Researcher: The surface this minibinder covers on DNA-binding protein HU 1, from Acidobacteriota, is a largely hydrophobic patch of helices and strands with charged edges.

The target sequence: MTKADLVEEVSRVSELTKKDAELIVETVFLSVIRALHAGDKVELRGFGSFRLRRREPRKGRNPKTGDRVDVPSKHVPYFKPGKELKDLINATAGDDLETVEAEVHTAPVAS

The starting binder: SSPPEDEKRILRLVVAAGLLIIAAPYAGNPRLLVKIARKVLDSLEKLAKRTGNKAALKIVKDWRKTVKELEKEIEEAEEEEEEQ

Co-folded model of the target and the binder:
Amino acid sequence: MTKADLVEEVSRVSELTKKDAELIVETVFLSVIRALHAGDKVELRGFGSFRLRRREPRKGRNPKTGDRVDVPSKHVPYFKPGKELKDLINATAGDDLETVEAEVHTAPVAS
Amino acid sequence: SSPPEDEKRILRLVVAAGLLIIAAPYAGNPRLLVKIARKVLDSLEKLAKRTGNKAALKIVKDWRKTVKELEKEIEEAEEEEEEQ
Repeated sequence: MTKADLVEEVSRVSELTKKDAELIVETVFLSVIRALHAGDKVELRGFGSFRLRRREPRKGRNPKTGDRVDVPSKHVPYFKPGKELKDLINATAGDDLETVEAEVHTAPVAS
Repeated sequence: SSPPEDEKRILRLVVAAGLLIIAAPYAGNPRLLVKIARKVLDSLEKLAKRTGNKAALKIVKDWRKTVKELEKEIEEAEEEEEEQ
């Protein structure tokens, strides 16, 4: 399920324009990111939980100067689906749960 | 079992509702997210009933209860802001 699929569903059921539905979807992801950075537990029974993982900083060096280049560590949100959502996906057969995790990774990152 | 397109749409509606509900307490306008979540749950319930998807119906039942609790918390928070 892509961001575009989510915007379409929100727009259709709520009678919002695509533009307004897109804003709602963006608000959802920004709100989750903000909550995770504040240290809140972001979870919903039957759906799953959002977590932060620390992406190890990419060690880069300027090979000509020898200067160490610190690429700052990034906190990347990811989604862990709960049992009920997993069961629903298995009953659907052939749908890919990893698409939901990819959507979280593509969300705007607030530092 | 349901036709494949109905099952895919059920999954999309579940994900949409779940995202709206899980994010609502942290949004600048939580009432708006909850309002949209109720509309998504309404559509999900209709489709789940039509297709006989008992798992989705249980999710709807549980999440309607969660939404009701969120609405009470939102109302209480708004009252506190007005008094401060």

Modeller: Every structure and outcome here comes from a computed prediction of the interface, not from measurement. The binder's first helix lies across the patch, with its other two helices adding contacts. Each trial makes swaps in the parent sequence, meaning the best binder so far, and only improvements carry forward.

Researcher: Does K65E impair binding?

Modeller: No, predicted binding is left intact. The swap reverses a charge on the third helix, but neither side chain keeps contact with the target.

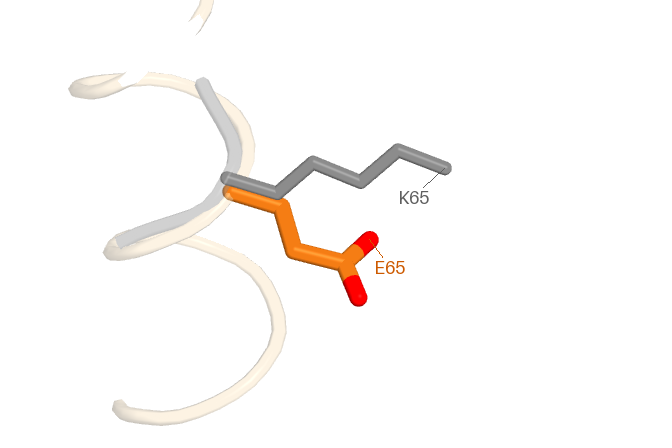
K65E, with the old side chain gray and the new one orange; target residues, blue in close-ups, are too distant to appear. Throughout, dashed lines are the polar contacts of just the one model drawn; only those that persist from model to model count as bonds in the text.

Researcher: Is I22A+Y26H+W63Q an improvement over the parent sequence?

Modeller: No, it's a predicted step backward. Binder Ala22 only grazes the strands where isoleucine packs. Binder His26 loses tyrosine's hydrogen bond to the target's Lys41 backbone, and Gln63 loses tryptophan's to the target's Arg45 backbone. This trial cannot separate those losses.

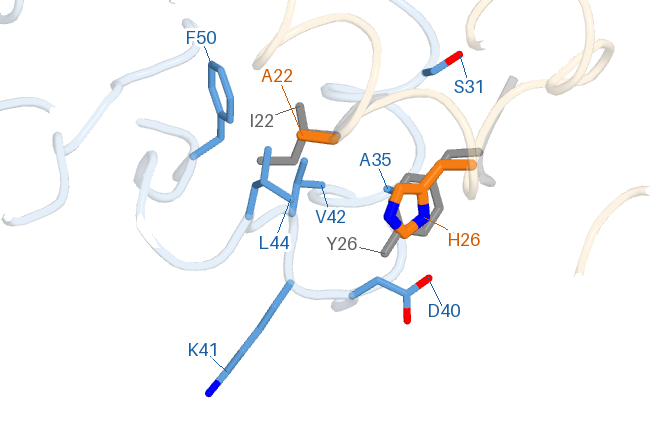
Y26H and I22A beside target Ser31, Lys41, Val42 and Leu44.

Researcher: Does A27F loosen the binder's hold?

Modeller: No, the modelled hold is about the same. This loop position now rests against target Thr27 and Val28, but other contacts shift, with binder Leu19 leaving target Phe47. Gains and losses may cancel.

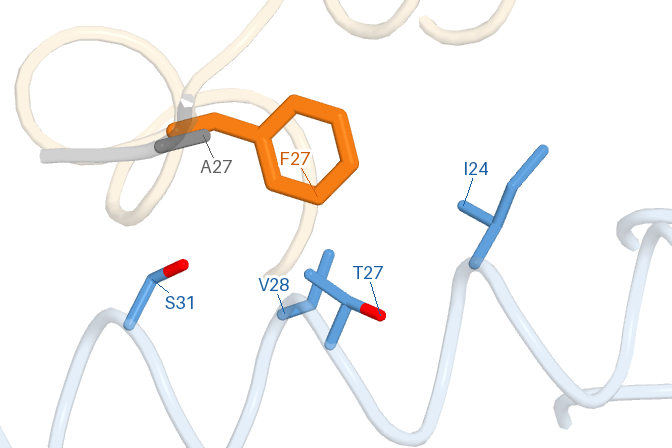
A27F near target Ile24, Thr27, Val28 and Ser31.

Researcher: Does A16L+V40T+D62M improve affinity?

Modeller: Yes, predicted affinity improves. On the first helix, Leu16 reaches target Glu9 and Val10, which alanine misses. On the third, Met62 meets target Arg45 and Glu84, where aspartate has no lasting contact. Binder Thr40 eases away from target Val13. The longer nonpolar side chains plausibly bury more surface, though no swap is isolated. All three enter the parent sequence.

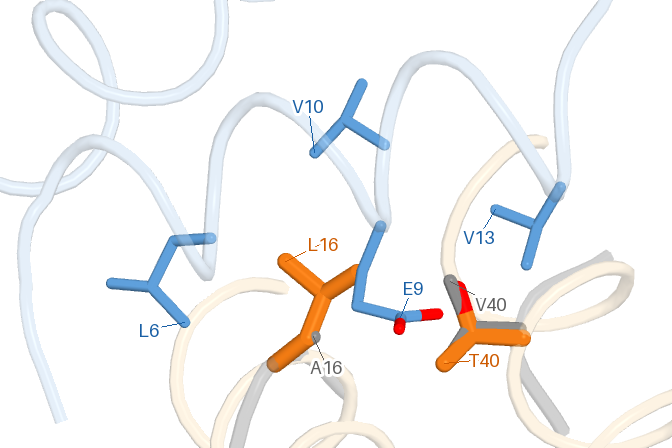
A16L and V40T with target Leu6, Glu9, Val10 and Val13.

Researcher: Does I22R+L32Y+I36T cost us anything?

Modeller: Yes, much of the predicted binding is lost. Binder Arg22 brings charge to a hydrophobic spot and keeps only target Val42. On the second helix, Tyr32 and Thr36 give up close packing against target Ile24. Any of these could contribute.

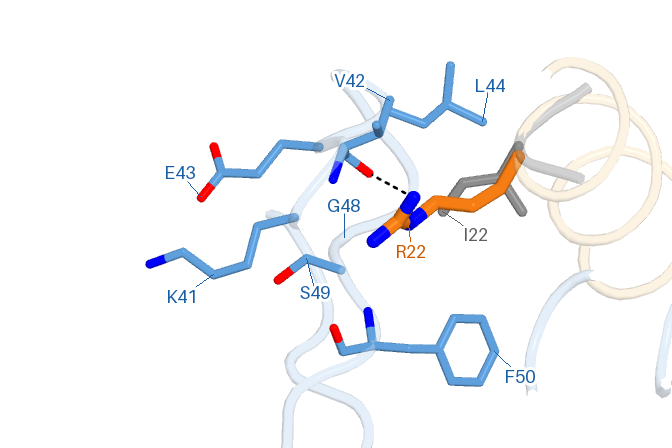
I22R beside target Val42, Glu43, Leu44 and Phe50.

Researcher: What's the binding outcome of T51R?

Modeller: A predicted improvement, so Arg51 joins the parent sequence. Neither residue at this second-helix position touches the target consistently, so the contacts don't explain the gain.

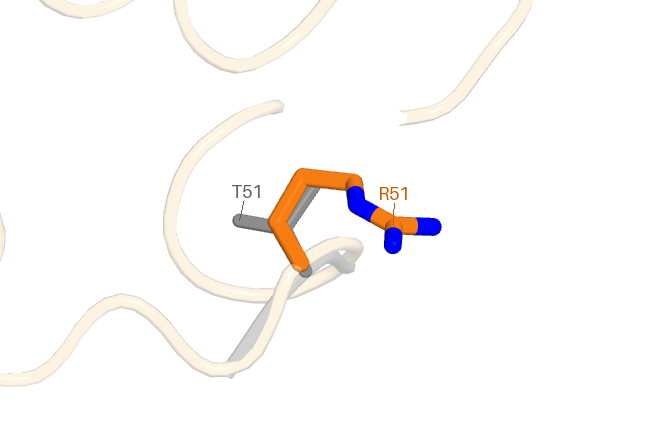
T51R, with no target residue near enough to draw.

Researcher: Does R9Y impair binding?

Modeller: Yes, predicted binding is severely impaired. Arg9, on the binder's first helix, forms a salt bridge with target Glu9, despite lying near target Arg12. Tyrosine still touches and hydrogen-bonds to that glutamate, which suggests the positive charge is what matters.

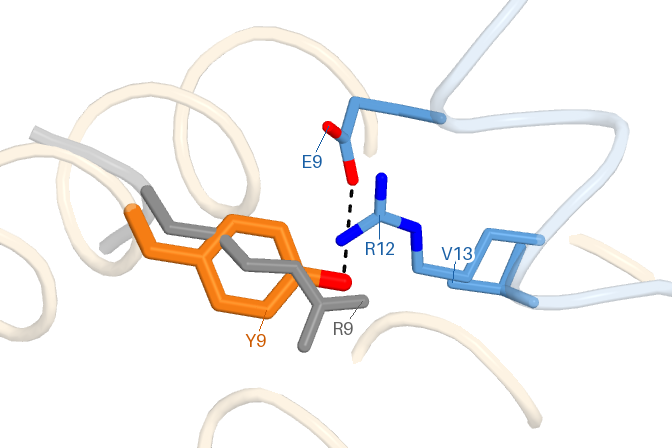
R9Y facing target Glu9, Arg12 and Val13.

Researcher: Is E7K+I22L+I36N an improvement?

Modeller: No, it's a computed step backward. Binder Lys7 settles against target Thr92, and binder Leu22 keeps isoleucine's partners. Binder Asn36 trades packing against target Ser14 and Ile24 for a hydrogen bond to that serine. Lost hydrophobic contact is one possible cause.

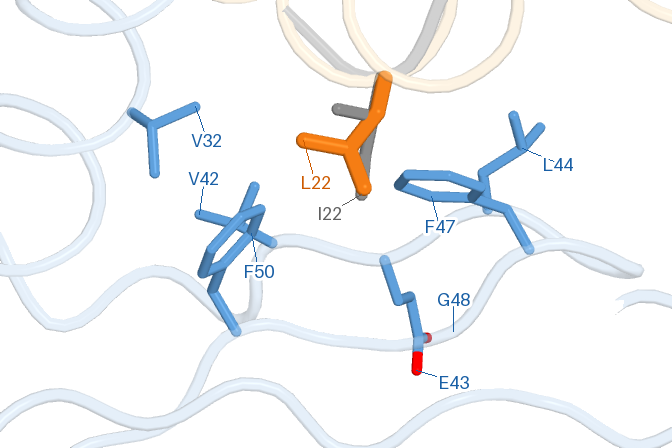
I22L among target Val42, Leu44, Phe47 and Phe50.

Researcher: Does I22V reduce the hold on the target?

Modeller: No, the predicted hold is essentially unaffected. The shorter valine keeps target Val42, Glu43 and Leu44 but misses Phe47 and Phe50, so reaching those rings from here seems dispensable.

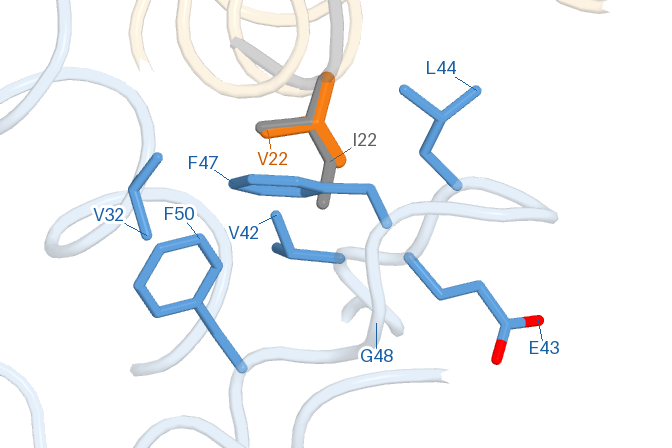
I22V with target Val42, Leu44, Phe47 and Phe50.

Researcher: Does P4L+E7D+L16F improve affinity?

Modeller: No, expected affinity drops sharply. Binder position 4 still lacks a stable contact, and position 7 still only brushes target Thr92. Binder Phe16 loses leucine's contact with target Glu9, while binder Arg12 leaves target Asp5. Suspicion falls on the ring, though this trial doesn't isolate it.

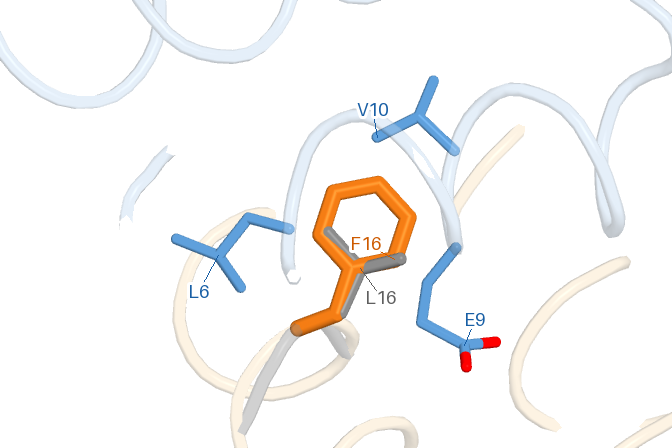
L16F against target Leu6, Glu9 and Val10.

Researcher: Does E7M+Y26H+K58R cost any binding?

Modeller: No, predicted binding holds. Binder His26 keeps target Ser31, Ala35 and Val42 while losing Asp40 and the bond to the Lys41 backbone, so that bond appears optional. Binder Met7 only skims target Thr92, and binder Arg58 drops a faint contact with target Glu84.

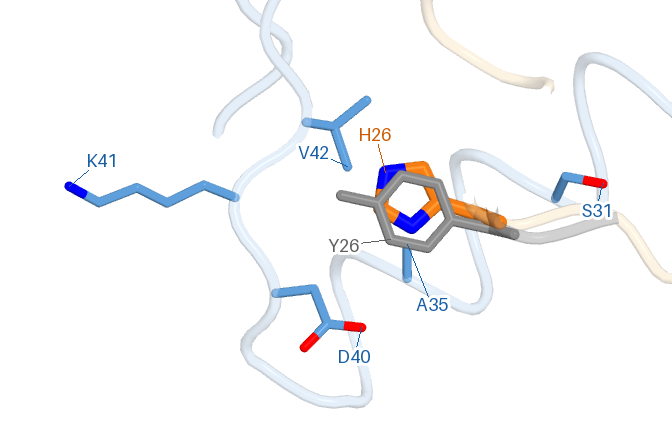
Y26H beside target Ser31, Ala35, Asp40, Lys41 and Val42.

Researcher: What's the outcome of L16F alone?

Modeller: A large predicted reduction. Phenylalanine keeps target Leu6 and Val10 but again loses Glu9. A rigid ring probably fits this helix surface less well than branched leucine, and this swap could account for the drop with P4L+E7D+L16F.

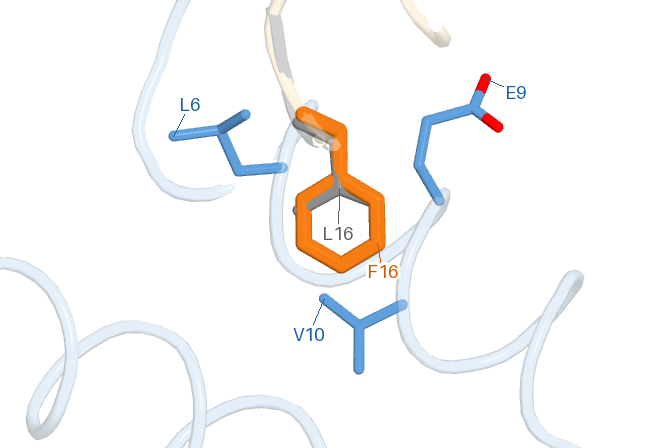
L16F with target Leu6, Glu9 and Val10.

Researcher: Does P4A impair binding?

Modeller: No, modelled binding stays intact. At the start of the first helix, neither proline nor alanine engages the target steadily.

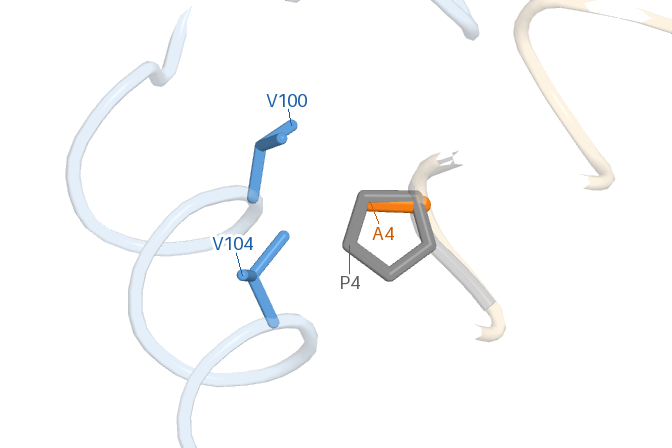
P4A with target Val100 and Val104.

Researcher: Is R12Y+I22L+N53I better than the parent sequence?

Modeller: No, it's predicted to be worse. Binder Tyr12 replaces arginine's salt bridge to target Glu9 with packing, and hydrogen-bonds to target Asp5. Binder Leu22 keeps the same neighbours, and Ile53, in a binder loop, grazes target Leu88 and Thr92. The lost charge pair may be responsible, but the other swaps aren't ruled out.

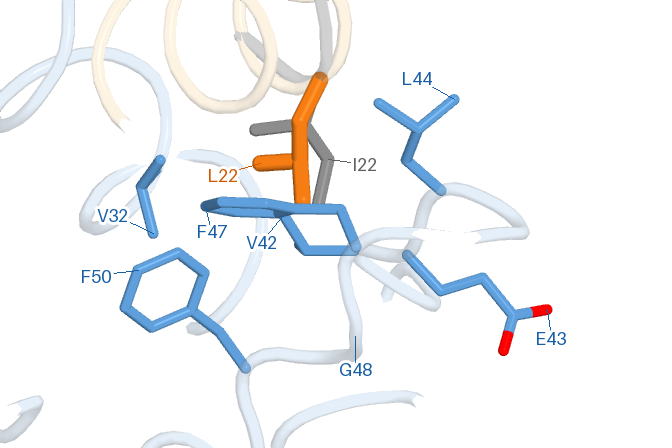
I22L near target Val42, Glu43, Leu44 and Phe47.

Researcher: Does I22A alone weaken the hold?

Modeller: No, the computed hold hardly changes. Alanine gives up close packing on the strands, while binder Ile10 and Thr66 pick up target Leu88 and Leu44 respectively, perhaps compensating. With Y26H also tolerated, W63Q becomes the suspect in I22A+Y26H+W63Q, although the parent sequence differs and losses may add up.

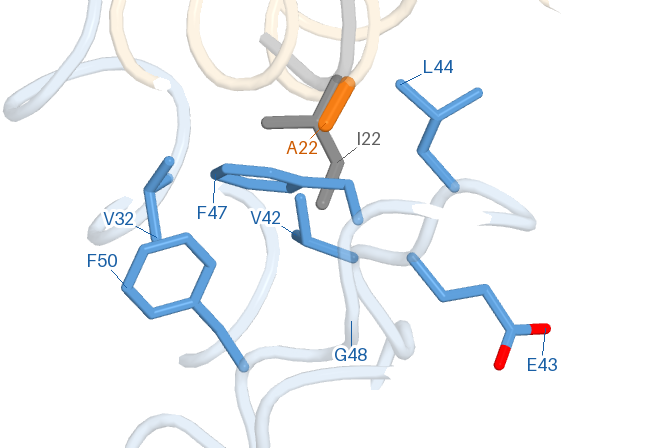
I22A facing target Val42, Leu44, Phe47 and Phe50.

Researcher: Does V14L+L16N+L19M improve affinity?

Modeller: No, predicted affinity drops. Binder Asn16 hydrogen-bonds to the target's Leu6 backbone but loses target Glu9 and Val10. Binder Met19 loses target Leu6, while binder Leu14 keeps target Leu88. Thinner nonpolar cover of that first target helix may explain it.

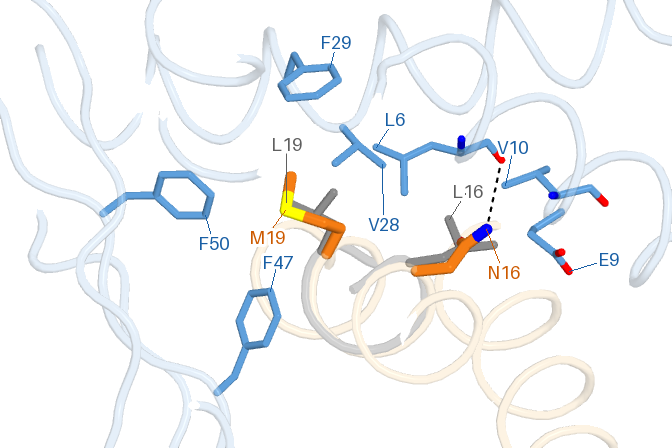
L19M and L16N among target Leu6, Val10, Phe29 and Phe47.

Researcher: Does L16Y+A23E+K39Y cost us anything?

Modeller: Yes, the predicted loss is large. Binder Tyr16 keeps only target Val10, and binder Tyr39 loses lysine's contact with target Val13. Binder Glu23 hydrogen-bonds to target Ser31 but puts charge against target Val28. The result fits a poor tolerance for rings at position 16, without proving it.

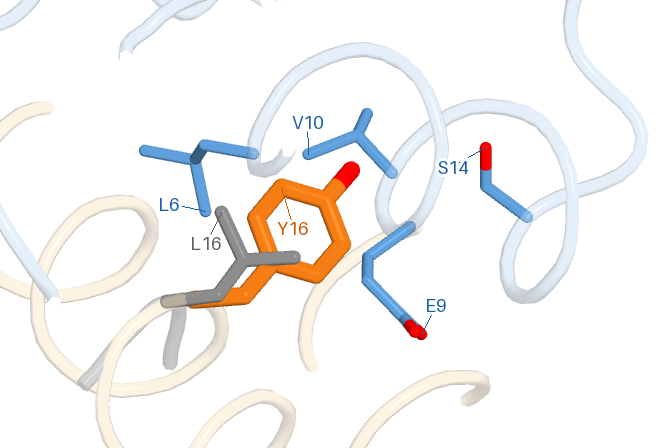
L16Y beside target Leu6, Glu9, Val10 and Ser14.

Researcher: Which design is best overall?

Modeller: The one carrying A16L+V40T+T51R+D62M. It is predicted to bind far better than the start, with a confidently modelled interface.

Its sequence: SSPPEDEKRILRLVVLAGLLIIAAPYAGNPRLLVKIARKTLDSLEKLAKRRGNKAALKIVKMWRKTVKELEKEIEEAEEEEEEQ

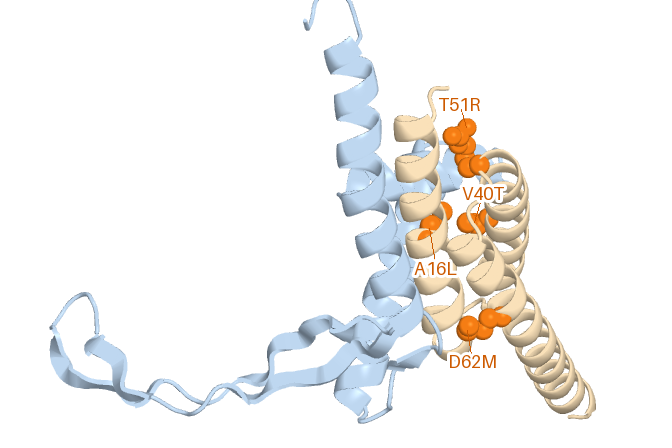
The final complex, target pale blue and binder pale orange, with side chains that differ from the start as orange spheres.

Researcher: What does this target want from a binder?

Modeller: The predictions most clearly favor leucine at binder position 16, against target Leu6, Glu9 and Val10, and arginine at binder position 9, paired with target Glu9. Binder Arg51 is also favored, for unexplained reasons.

Combined swaps give weaker support to binder Arg12 as a second partner for that glutamate, and to nonpolar side chains at binder positions 32 and 36 over target Ile24. The same goes for binder Met62 and Trp63 around target Arg45. Binder Leu19 touches much of the hydrophobic patch, though it is never changed alone.

Binder position 22 accepts smaller nonpolar residues, and position 26 appears to accept histidine, so a residue with many contacts need not be essential. The predictions argue against aromatic rings at binder position 16 and tyrosine at position 9. More tentatively, they disfavor polar residues at binder positions 16 and 36, and charges at 22 and 23.